# Tuning a minibinder against a DUF674 family protein

The target is a DUF674 family protein from Trifolieae.

Target sequence: MVVRVLRRKSNKQILFVEADDDFADLVFSFLTFPLGSVLHILQGFSFISCFDNLYKSVTELSSDKCLRSQLMKDRLTIPMISIQSELRNQILPIPKNNYKEKSMSYQFVDPKSPISGGYARAPLTFMVTDELVVTPMSSIDGISYLERMKVPLSDVEEMVVNIGQKEGLSILRASLTSKSALTNGLNQYIG

Starting binder: GEKEKYLALIAEQQGVAKIASKILLDLLKPGENDDPKGRQIVIENFDKMDKQFTDLYEKVASQ

Folding the sequences together gives this model.
Amino acid sequence: MVVRVLRRKSNKQILFVEADDDFADLVFSFLTFPLGSVLHILQGFSFISCFDNLYKSVTELSSDKCLRSQLMKDRLTIPMISIQSELRNQILPIPKNNYKEKSMSYQFVDPKSPISGGYARAPLTFMVTDELVVTPMSSIDGISYLERMKVPLSDVEEMVVNIGQKEGLSILRASLTSKSALTNGLNQYIG
Amino acid sequence: GEKEKYLALIAEQQGVAKIASKILLDLLKPGENDDPKGRQIVIENFDKMDKQFTDLYEKVASQ
């Protein structure tokens, strides 16, 4: 999948990514380990701030304008006992078979599986910040974000980046280990 | 009652978080680019989360 990266020239900080539903679904899939249900009990406050931001973003996104349905939103944000099928066309290398526990059964939900069809509504453009805040995007929203962050346009560069398996895993690792999922997870793949 | 149901849900989700940490650590450990520092941060964060669940359970149980 292809995304548009806006990065600060002076320090290589990735400010945000402009992307379609495919990238939004990739990032939403981070909640399907199933950390979304865990964060629901913790009321969105854990020690993994990028996941807290992602959970909050999904709870705030419109289930009829930005997500495919309330059911898809619920699959990301509430405790559910369900058996989900295998992963196909998944850019993360996730096992097909869930590791069963005797008292419970959990499966990773592939956002592009035949059952779900994805979480994010399409066609729609999303803004994904370095801290994994996900919002719907208009062309004005990017400029407004830069002004709030006090980043001059002369210090901003744009590039088109292909996101494959290694990039997706790198973003996931950075989101688990830092507050800067995109800067720490994607910069090593940008020229 | 409702208290016991809520306590069971907290304990269940604490167990889910432990399973999630195992899955994520296995997924993020490809052989050639092992990051022991990053892996330790993930372990510590999930240990803190586990304590967060224990504290929540004890708080609810004491009411």
């Amino acid at each position: 999948m292809v995304v548009r990266v806006l990065r600060r020239k002076s320090n290589k900080q990735i400010l945000f990514v402009e992307a379609d539903d495919d990238f939004a679904d990739l990032v939403f899939s981070f909640l399907t380990f199933p950390l979304g249900s865990v964060l629901h009990i913790l009321q969105g406050f854990s020690f993994i701030s990028c996941f807290d931001n992602l959970y909050k973003s999904v709870t705030e996104l419109s289930s009829d304008k930005c997500l495919r349905s309330q059911l898809m939103k619920d699959r990301l944000t509430i405790p559910m006992i369900s058996i989900q099928s295998e992963l196909r066309n998944q850019i993360l290398p996730i096992p097909k078979n869930n590791y069963k526990e005797k008292s419970m059964s959990y499966q990773f939900v592939d956002p592009k599986s035949p059952i779900s069809g994805g979480y994010a509504r399409a066609p729609l453009t999303f803004m994904v910040t370095d801290e994994l805040v996900v919002t719907p995007m208009s062309s004005i929203d990017g400029i407004s974000y830069l002004e709030r962050m006090k980043v001059p346009l002369s210090d901003v560069e744009e590039m088109v980046v292909n996101i494959g398996q290694k990039e997706g895993l790198s973003i996931l690792r950075a989101s688990l280990t830092s507050k800067s999922a995109l800067t720490n997870g994607l910069n090593q793949y940008i020229g | 009652g409702e208290k016991e149901k809520y306590l069971a849900l907290i304990a269940e989700q604490q167990g889910v978080a432990k399973i999630a940490s195992k899955i994520l650590l296995d997924l993020l450990k490809p052989g050639e680019n092992d990051d022991p520092k990053g892996r330790q941060i993930v372990i510590e964060n999930f240990d803190k989360m586990d304590k967060q669940f224990t504290d929540l359970y004890e708080k609810v149980a004491s009411q």

All structures and binding effects here are computed predictions, not laboratory measurements.

## Candidate 1

The binder gets arginine in place of Tyr6, alanine in place of Val16 and leucine in place of Ser21, all in helix 1. Only Val16 has steady contacts, with target Pro34, Val38 and Tyr106. Is the result stronger, weaker or unchanged?

Prediction: Essentially unchanged, so the starting design remains the running best. Ala16 keeps only target Pro34, but new contacts from binder Lys18 and Ile19 may compensate.

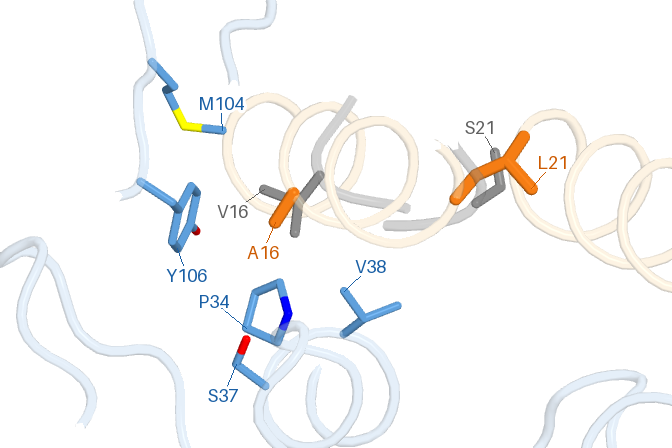
Alanine in place of Val16 and leucine in place of Ser21 (old side chains gray, new orange), with target Pro34, Val38 and Tyr106 (blue). These views use one predicted model apiece and draw its polar contacts as dashes; some don't hold up in repeat predictions, and the text doesn't count them.

## Candidate 2

In helix 2, binder Val42 rests against target Leu176. Would tyrosine in place of Val42 alter binding?

Prediction: Yes, it weakens. Tyrosine still meets Leu176, but binder Ala20 loses target Phe33 and binder Leu24 loses target Leu172. The larger ring may nudge helix 1 away.

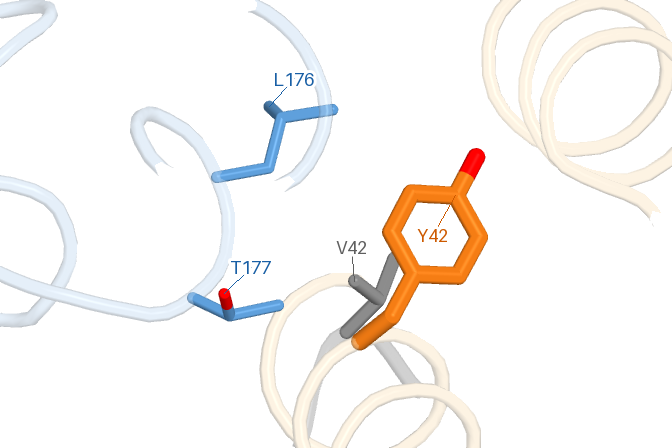
Tyrosine in place of Val42, with target Leu176 and Thr177.

## Candidate 3

Binder Ala20, in helix 1, lies against target Phe33 and Leu35. Is there any binding penalty from phenylalanine in place of Ala20?

Prediction: Yes, a large one. No reliable bound arrangement emerges, probably because this snug spot has no room for a ring.

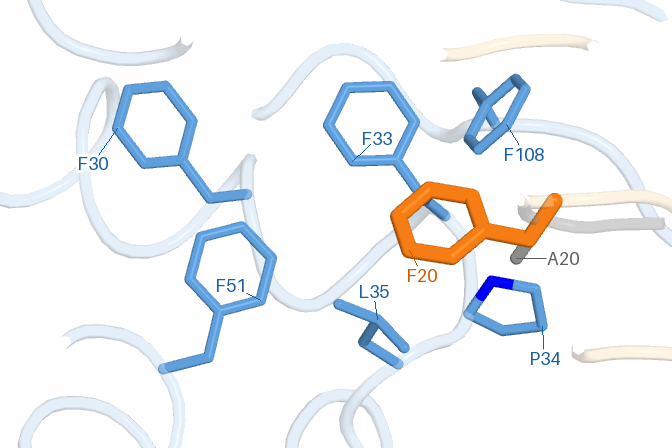
Phenylalanine in place of Ala20, with target Phe33, Pro34 and Leu35.

## Candidate 4

Binder Tyr6, early in helix 1, makes no lasting target contact. Is lysine in place of Tyr6 expected to enhance or reduce affinity?

Prediction: Neither. Lysine also finds no steady partner, which likely explains why the added charge matters little. It is not carried forward.

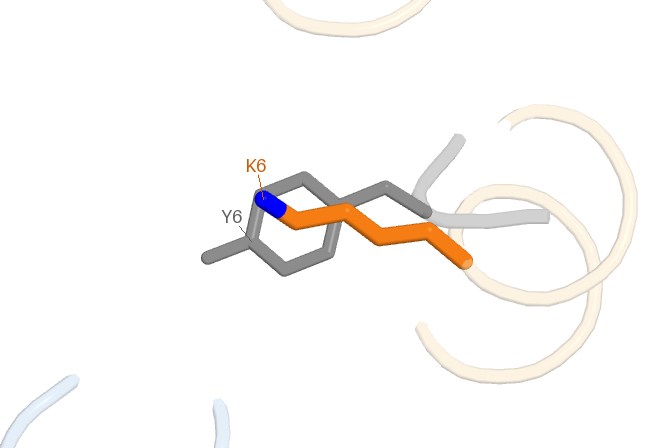
Lysine in place of Tyr6, with no target residue near enough to draw.

## Candidate 5

Binder Ile19, in helix 1, only grazes target Glu101. How does valine in place of Ile19 affect recognition of the target?

Prediction: Recognition looks much the same, and isoleucine stays. Valine meets target Met104 while binder Ala20 loses target Phe33, perhaps an even trade.

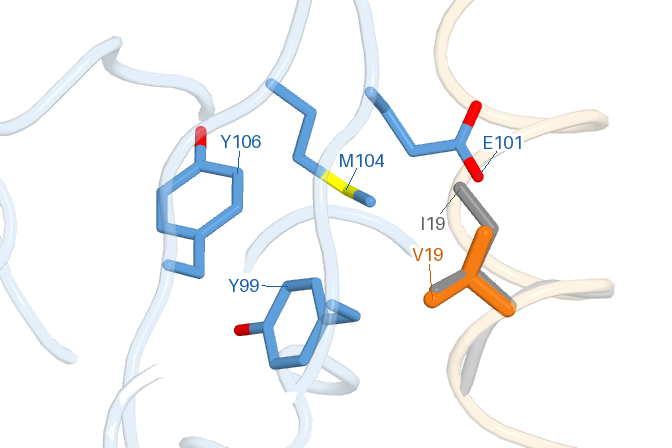
Valine in place of Ile19, with target Glu101 and Met104.

## Candidate 6

This candidate has arginine in place of Leu27 (helix 1), plus leucine in place of Met49 and lysine in place of Phe53 (helix 2). Leu27 touches target Phe33 and Pro93, Met49 touches target Leu42, and Phe53 covers target Val38, Ile41 and Leu42. What happens to binding strength?

Prediction: It falls sharply, and the binder cannot be placed with confidence. Burying charges against nonpolar patches is a likely cause, though no single substitution can be blamed.

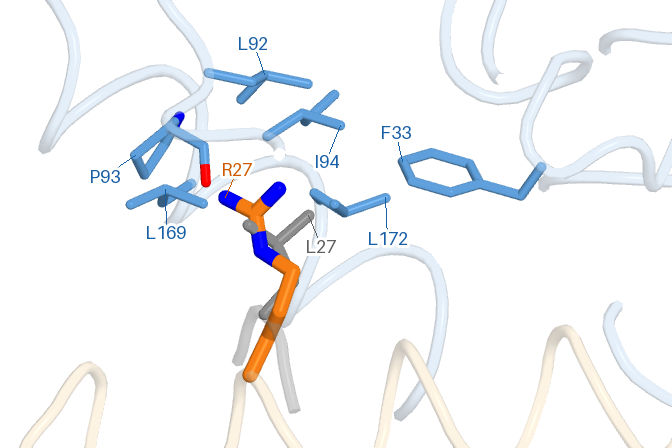
Arginine in place of Leu27, overlaid on the earlier design's pose, with target Phe33 and Pro93.

## Candidate 7

Binder Met49 leans on target Leu42 from helix 2. Does isoleucine in place of Met49 make a stronger binder, a weaker one, or neither?

Prediction: Neither, so methionine stays. Isoleucine meets target Ser46 instead, and binder Ile19 gains target Tyr106. The position seems to tolerate another nonpolar residue of similar size.

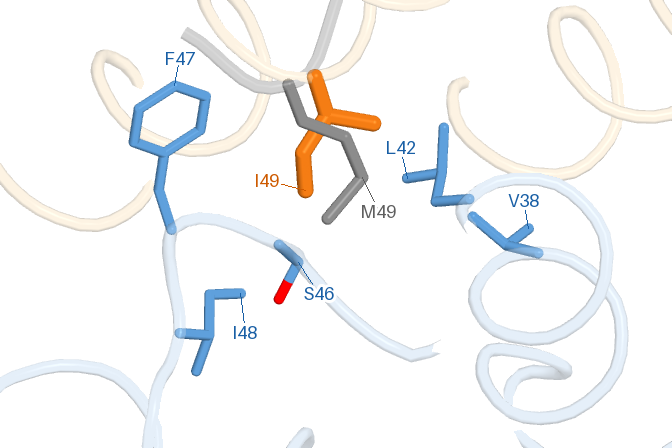
Isoleucine in place of Met49, with target Leu42 and Ser46.

## Candidate 8

Binder Lys48, in helix 2, lies against target Phe47. Would phenylalanine in place of Lys48 make this candidate bind differently from the running best?

Prediction: Yes, more weakly. The Phe47 contact persists, but binder Phe46 loses target Ile48. A rigid ring may disturb nearby packing that flexible lysine accommodates.

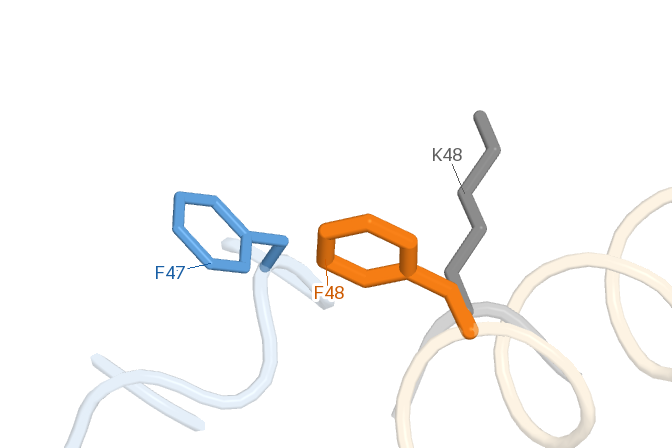
Phenylalanine in place of Lys48, with target Phe47.

## Candidate 9

In helix 2, binder Gln52 touches target Leu42 and hydrogen-bonds to the backbone of target Phe45. Does arginine in place of Gln52 carry a binding penalty?

Prediction: None, and no bonus either. Arginine keeps these contacts and adds a bond to Leu42's backbone, while binder Lys22 forms a salt bridge with target Glu101. The contacts do not explain the lack of gain, and glutamine stays.

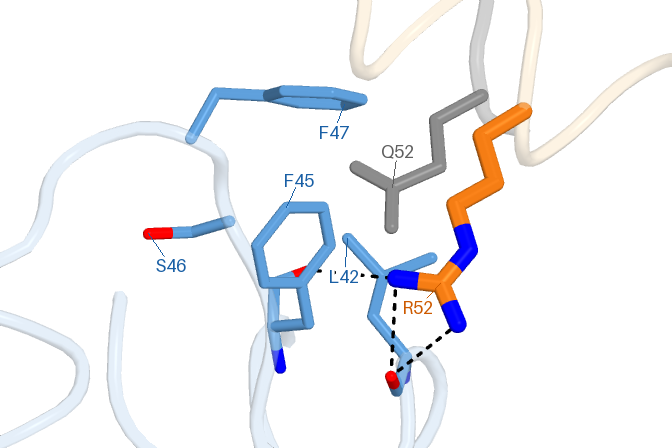
Arginine in place of Gln52, with target Leu42 and Phe45.

## Candidate 10

Binder Phe53, in helix 2, covers target Val38, Ile41 and Leu42. Should tyrosine in place of Phe53 raise or lower affinity?

Prediction: It is expected to lower it. Tyrosine keeps those contacts and hydrogen-bonds to Val38's backbone, but that bond may not repay the cost of stripping water from the hydroxyl in a greasy patch.

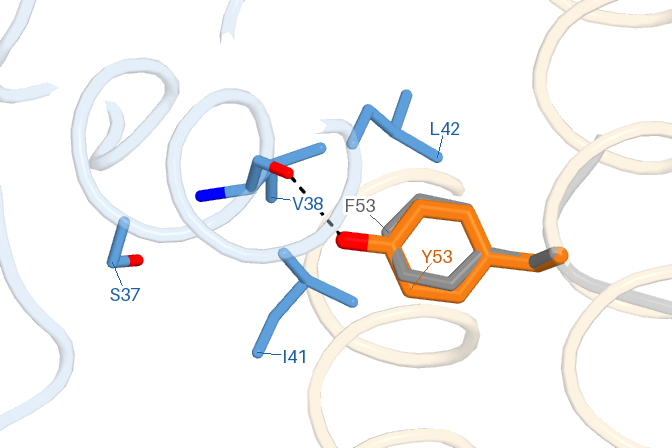
Tyrosine in place of Phe53, the old binder overlaid on the new pose, with target Val38, Ile41 and Leu42.

## Candidate 11

Binder Gln13, in helix 1, hydrogen-bonds to target Ser37 and touches target Ile41 and Pro79. What does glycine in place of Gln13 do to recognition?

Prediction: Recognition suffers. Glycine merely brushes target Val38 and Ile41, and binder Ala20 and Leu24 lose some packing. Losing glutamine's bond and fit probably matters, and glycine may also loosen the helix.

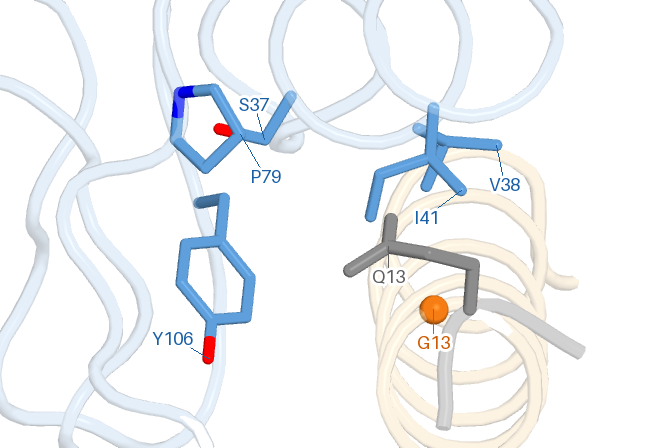
Glycine in place of Gln13, with target Ser37, Ile41 and Pro79.

## Candidate 12

The running best retains Gln13 against target Ser37, Ile41 and Pro79. How does tryptophan in place of Gln13 affect binding strength?

Prediction: Strength decreases. Tryptophan touches the same residues plus target Ile81, but the hydrogen bond goes, and binder Val16 and Ala20 lose contacts. With glycine also faring worse, the site seems to prefer a medium-sized polar side chain.

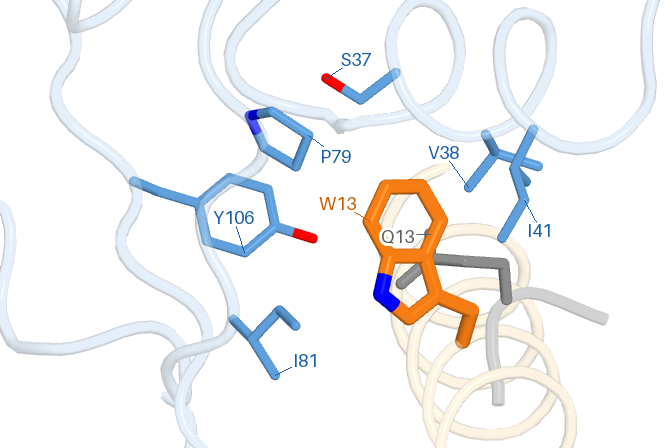
Tryptophan in place of Gln13, with target Ser37, Pro79 and Ile81.

## Candidate 13

The binder gets arginine in place of Tyr6 (helix 1), with serine in place of Gly38 and asparagine in place of Ser62 (helix 2). Gly38 skims target Thr177; the others have no steady contact. Is binding stronger, weaker or unchanged?

Prediction: Stronger, making this the running best. Binder Ser38 meets target Arg173, while Arg6 and Asn62 find no steady partner. Serine may add packing and steady the helix, but its share cannot be separated from theirs.

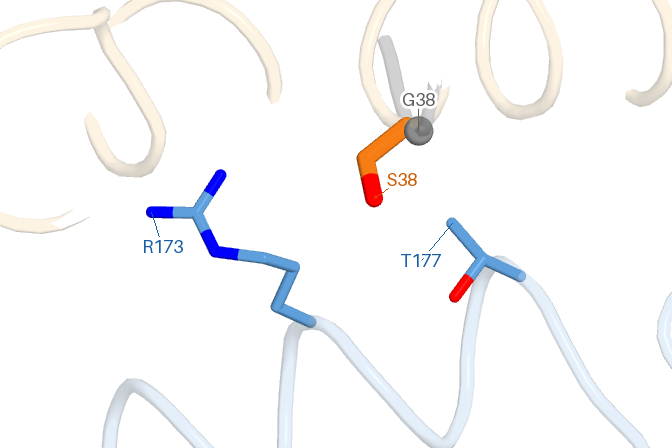
Serine in place of Gly38, with target Arg173 and Thr177.

## Candidate 14

This candidate adds glutamate in place of Ile23 (helix 1), arginine in place of Lys29 (loop) and phenylalanine in place of Leu56 (helix 2). Ile23 rests on target Phe33, while Lys29 and Leu56 graze target Arg173 and Ile41, respectively. Would it bind any differently?

Prediction: Yes, more weakly. Phe56 settles against Ile41, but Glu23 and Arg29 lack steady contacts. Lost nonpolar cover on Phe33 is a plausible cause, though not isolated here.

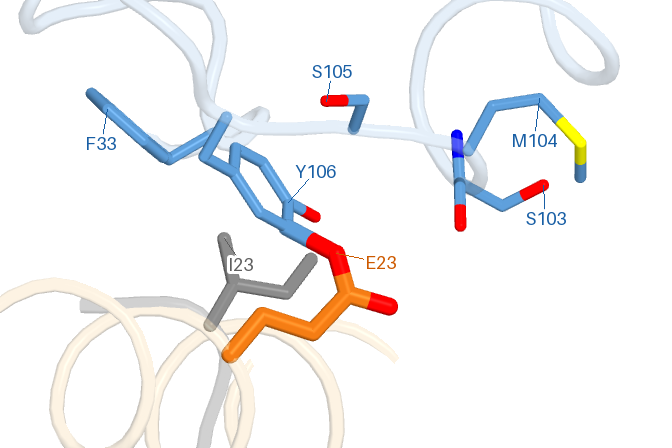
Glutamate in place of Ile23, with target Phe33 and Tyr106.

## Candidate 15

Binder Lys29, in the loop, scarcely reaches target Arg173. Is there any binding penalty from tyrosine in place of Lys29?

Prediction: None; it brings a large bonus and becomes the running best. Tyrosine lies against Arg173, binder Leu28 gains target Leu169 and Leu172, and binder Met49 gains target Val38. The ring probably offers arginine a flat partner while removing repulsion between positive charges.

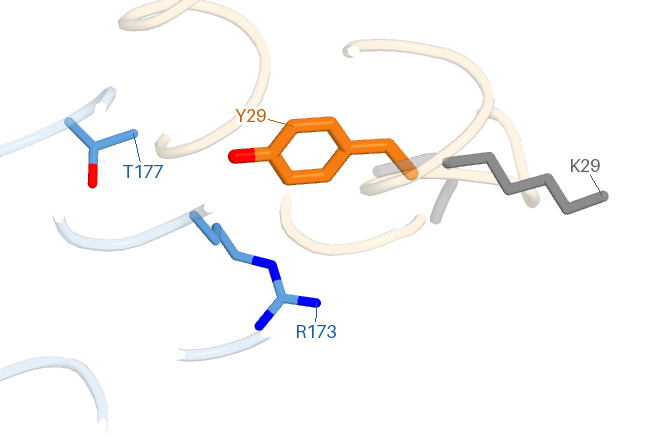
Tyrosine in place of Lys29, with target Arg173 and Thr177.

## Candidate 16

Binder helix 2 gets glutamate in place of Val42, arginine in place of Lys48 and proline in place of Phe53. Val42 now only brushes target Leu176 and Thr177, Lys48 meets target Phe47, and Phe53 covers target Val38, Ile41 and Leu42. Is affinity expected to rise or fall?

Prediction: It falls steeply, leaving no dependable pose. Proline removes the ring and may distort the helix, and glutamate brings charge near a leucine, but their effects cannot be separated.

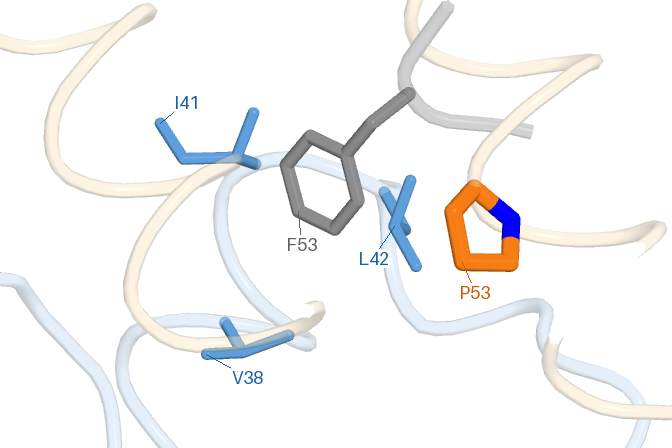
Proline in place of Phe53, overlaid on the earlier design's pose, with target Val38, Ile41 and Leu42.

## The final design

Candidate 15 is the overall best, predicted to bind far better than the start. It carries arginine in place of Tyr6, tyrosine in place of Lys29, serine in place of Gly38 and asparagine in place of Ser62.

Final binder: GEKEKRLALIAEQQGVAKIASKILLDLLYPGENDDPKSRQIVIENFDKMDKQFTDLYEKVANQ

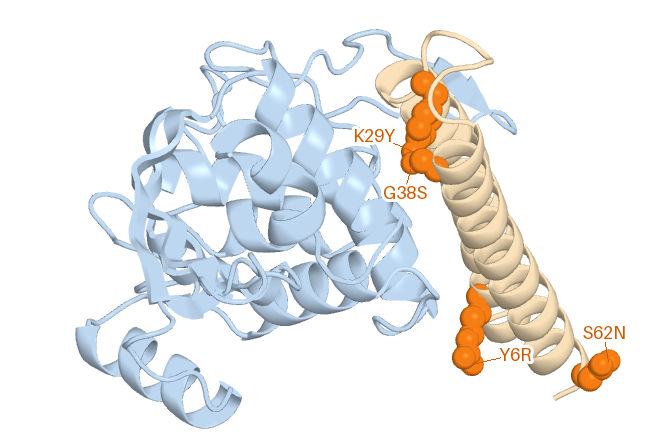
The final complex, target pale blue and binder pale orange, with substituted side chains as orange spheres.

## What this target wants

The predictions favor a largely nonpolar binder face. Ala20, Ile23, Leu24 and Leu27 gather around target Phe33, binder Leu28 meets target Leu169 and Leu172, and binder Met49 and Phe53 cover target Val38 and Leu42.

On the binder, they favor a small residue at 20, a ring without a hydroxyl at 53, and glutamine at 13 to bond with target Ser37. Tyrosine at 29, against target Arg173, gives the clearest gain, and serine at 38 may help. Binder positions 6, 19, 49 and 52 tolerate the single substitutions tried.

They disfavor bulky rings at binder positions 13, 20, 42 and 48, and glycine at 13. Less certainly, because those substitutions came in groups, they argue against charge or proline in the nonpolar face.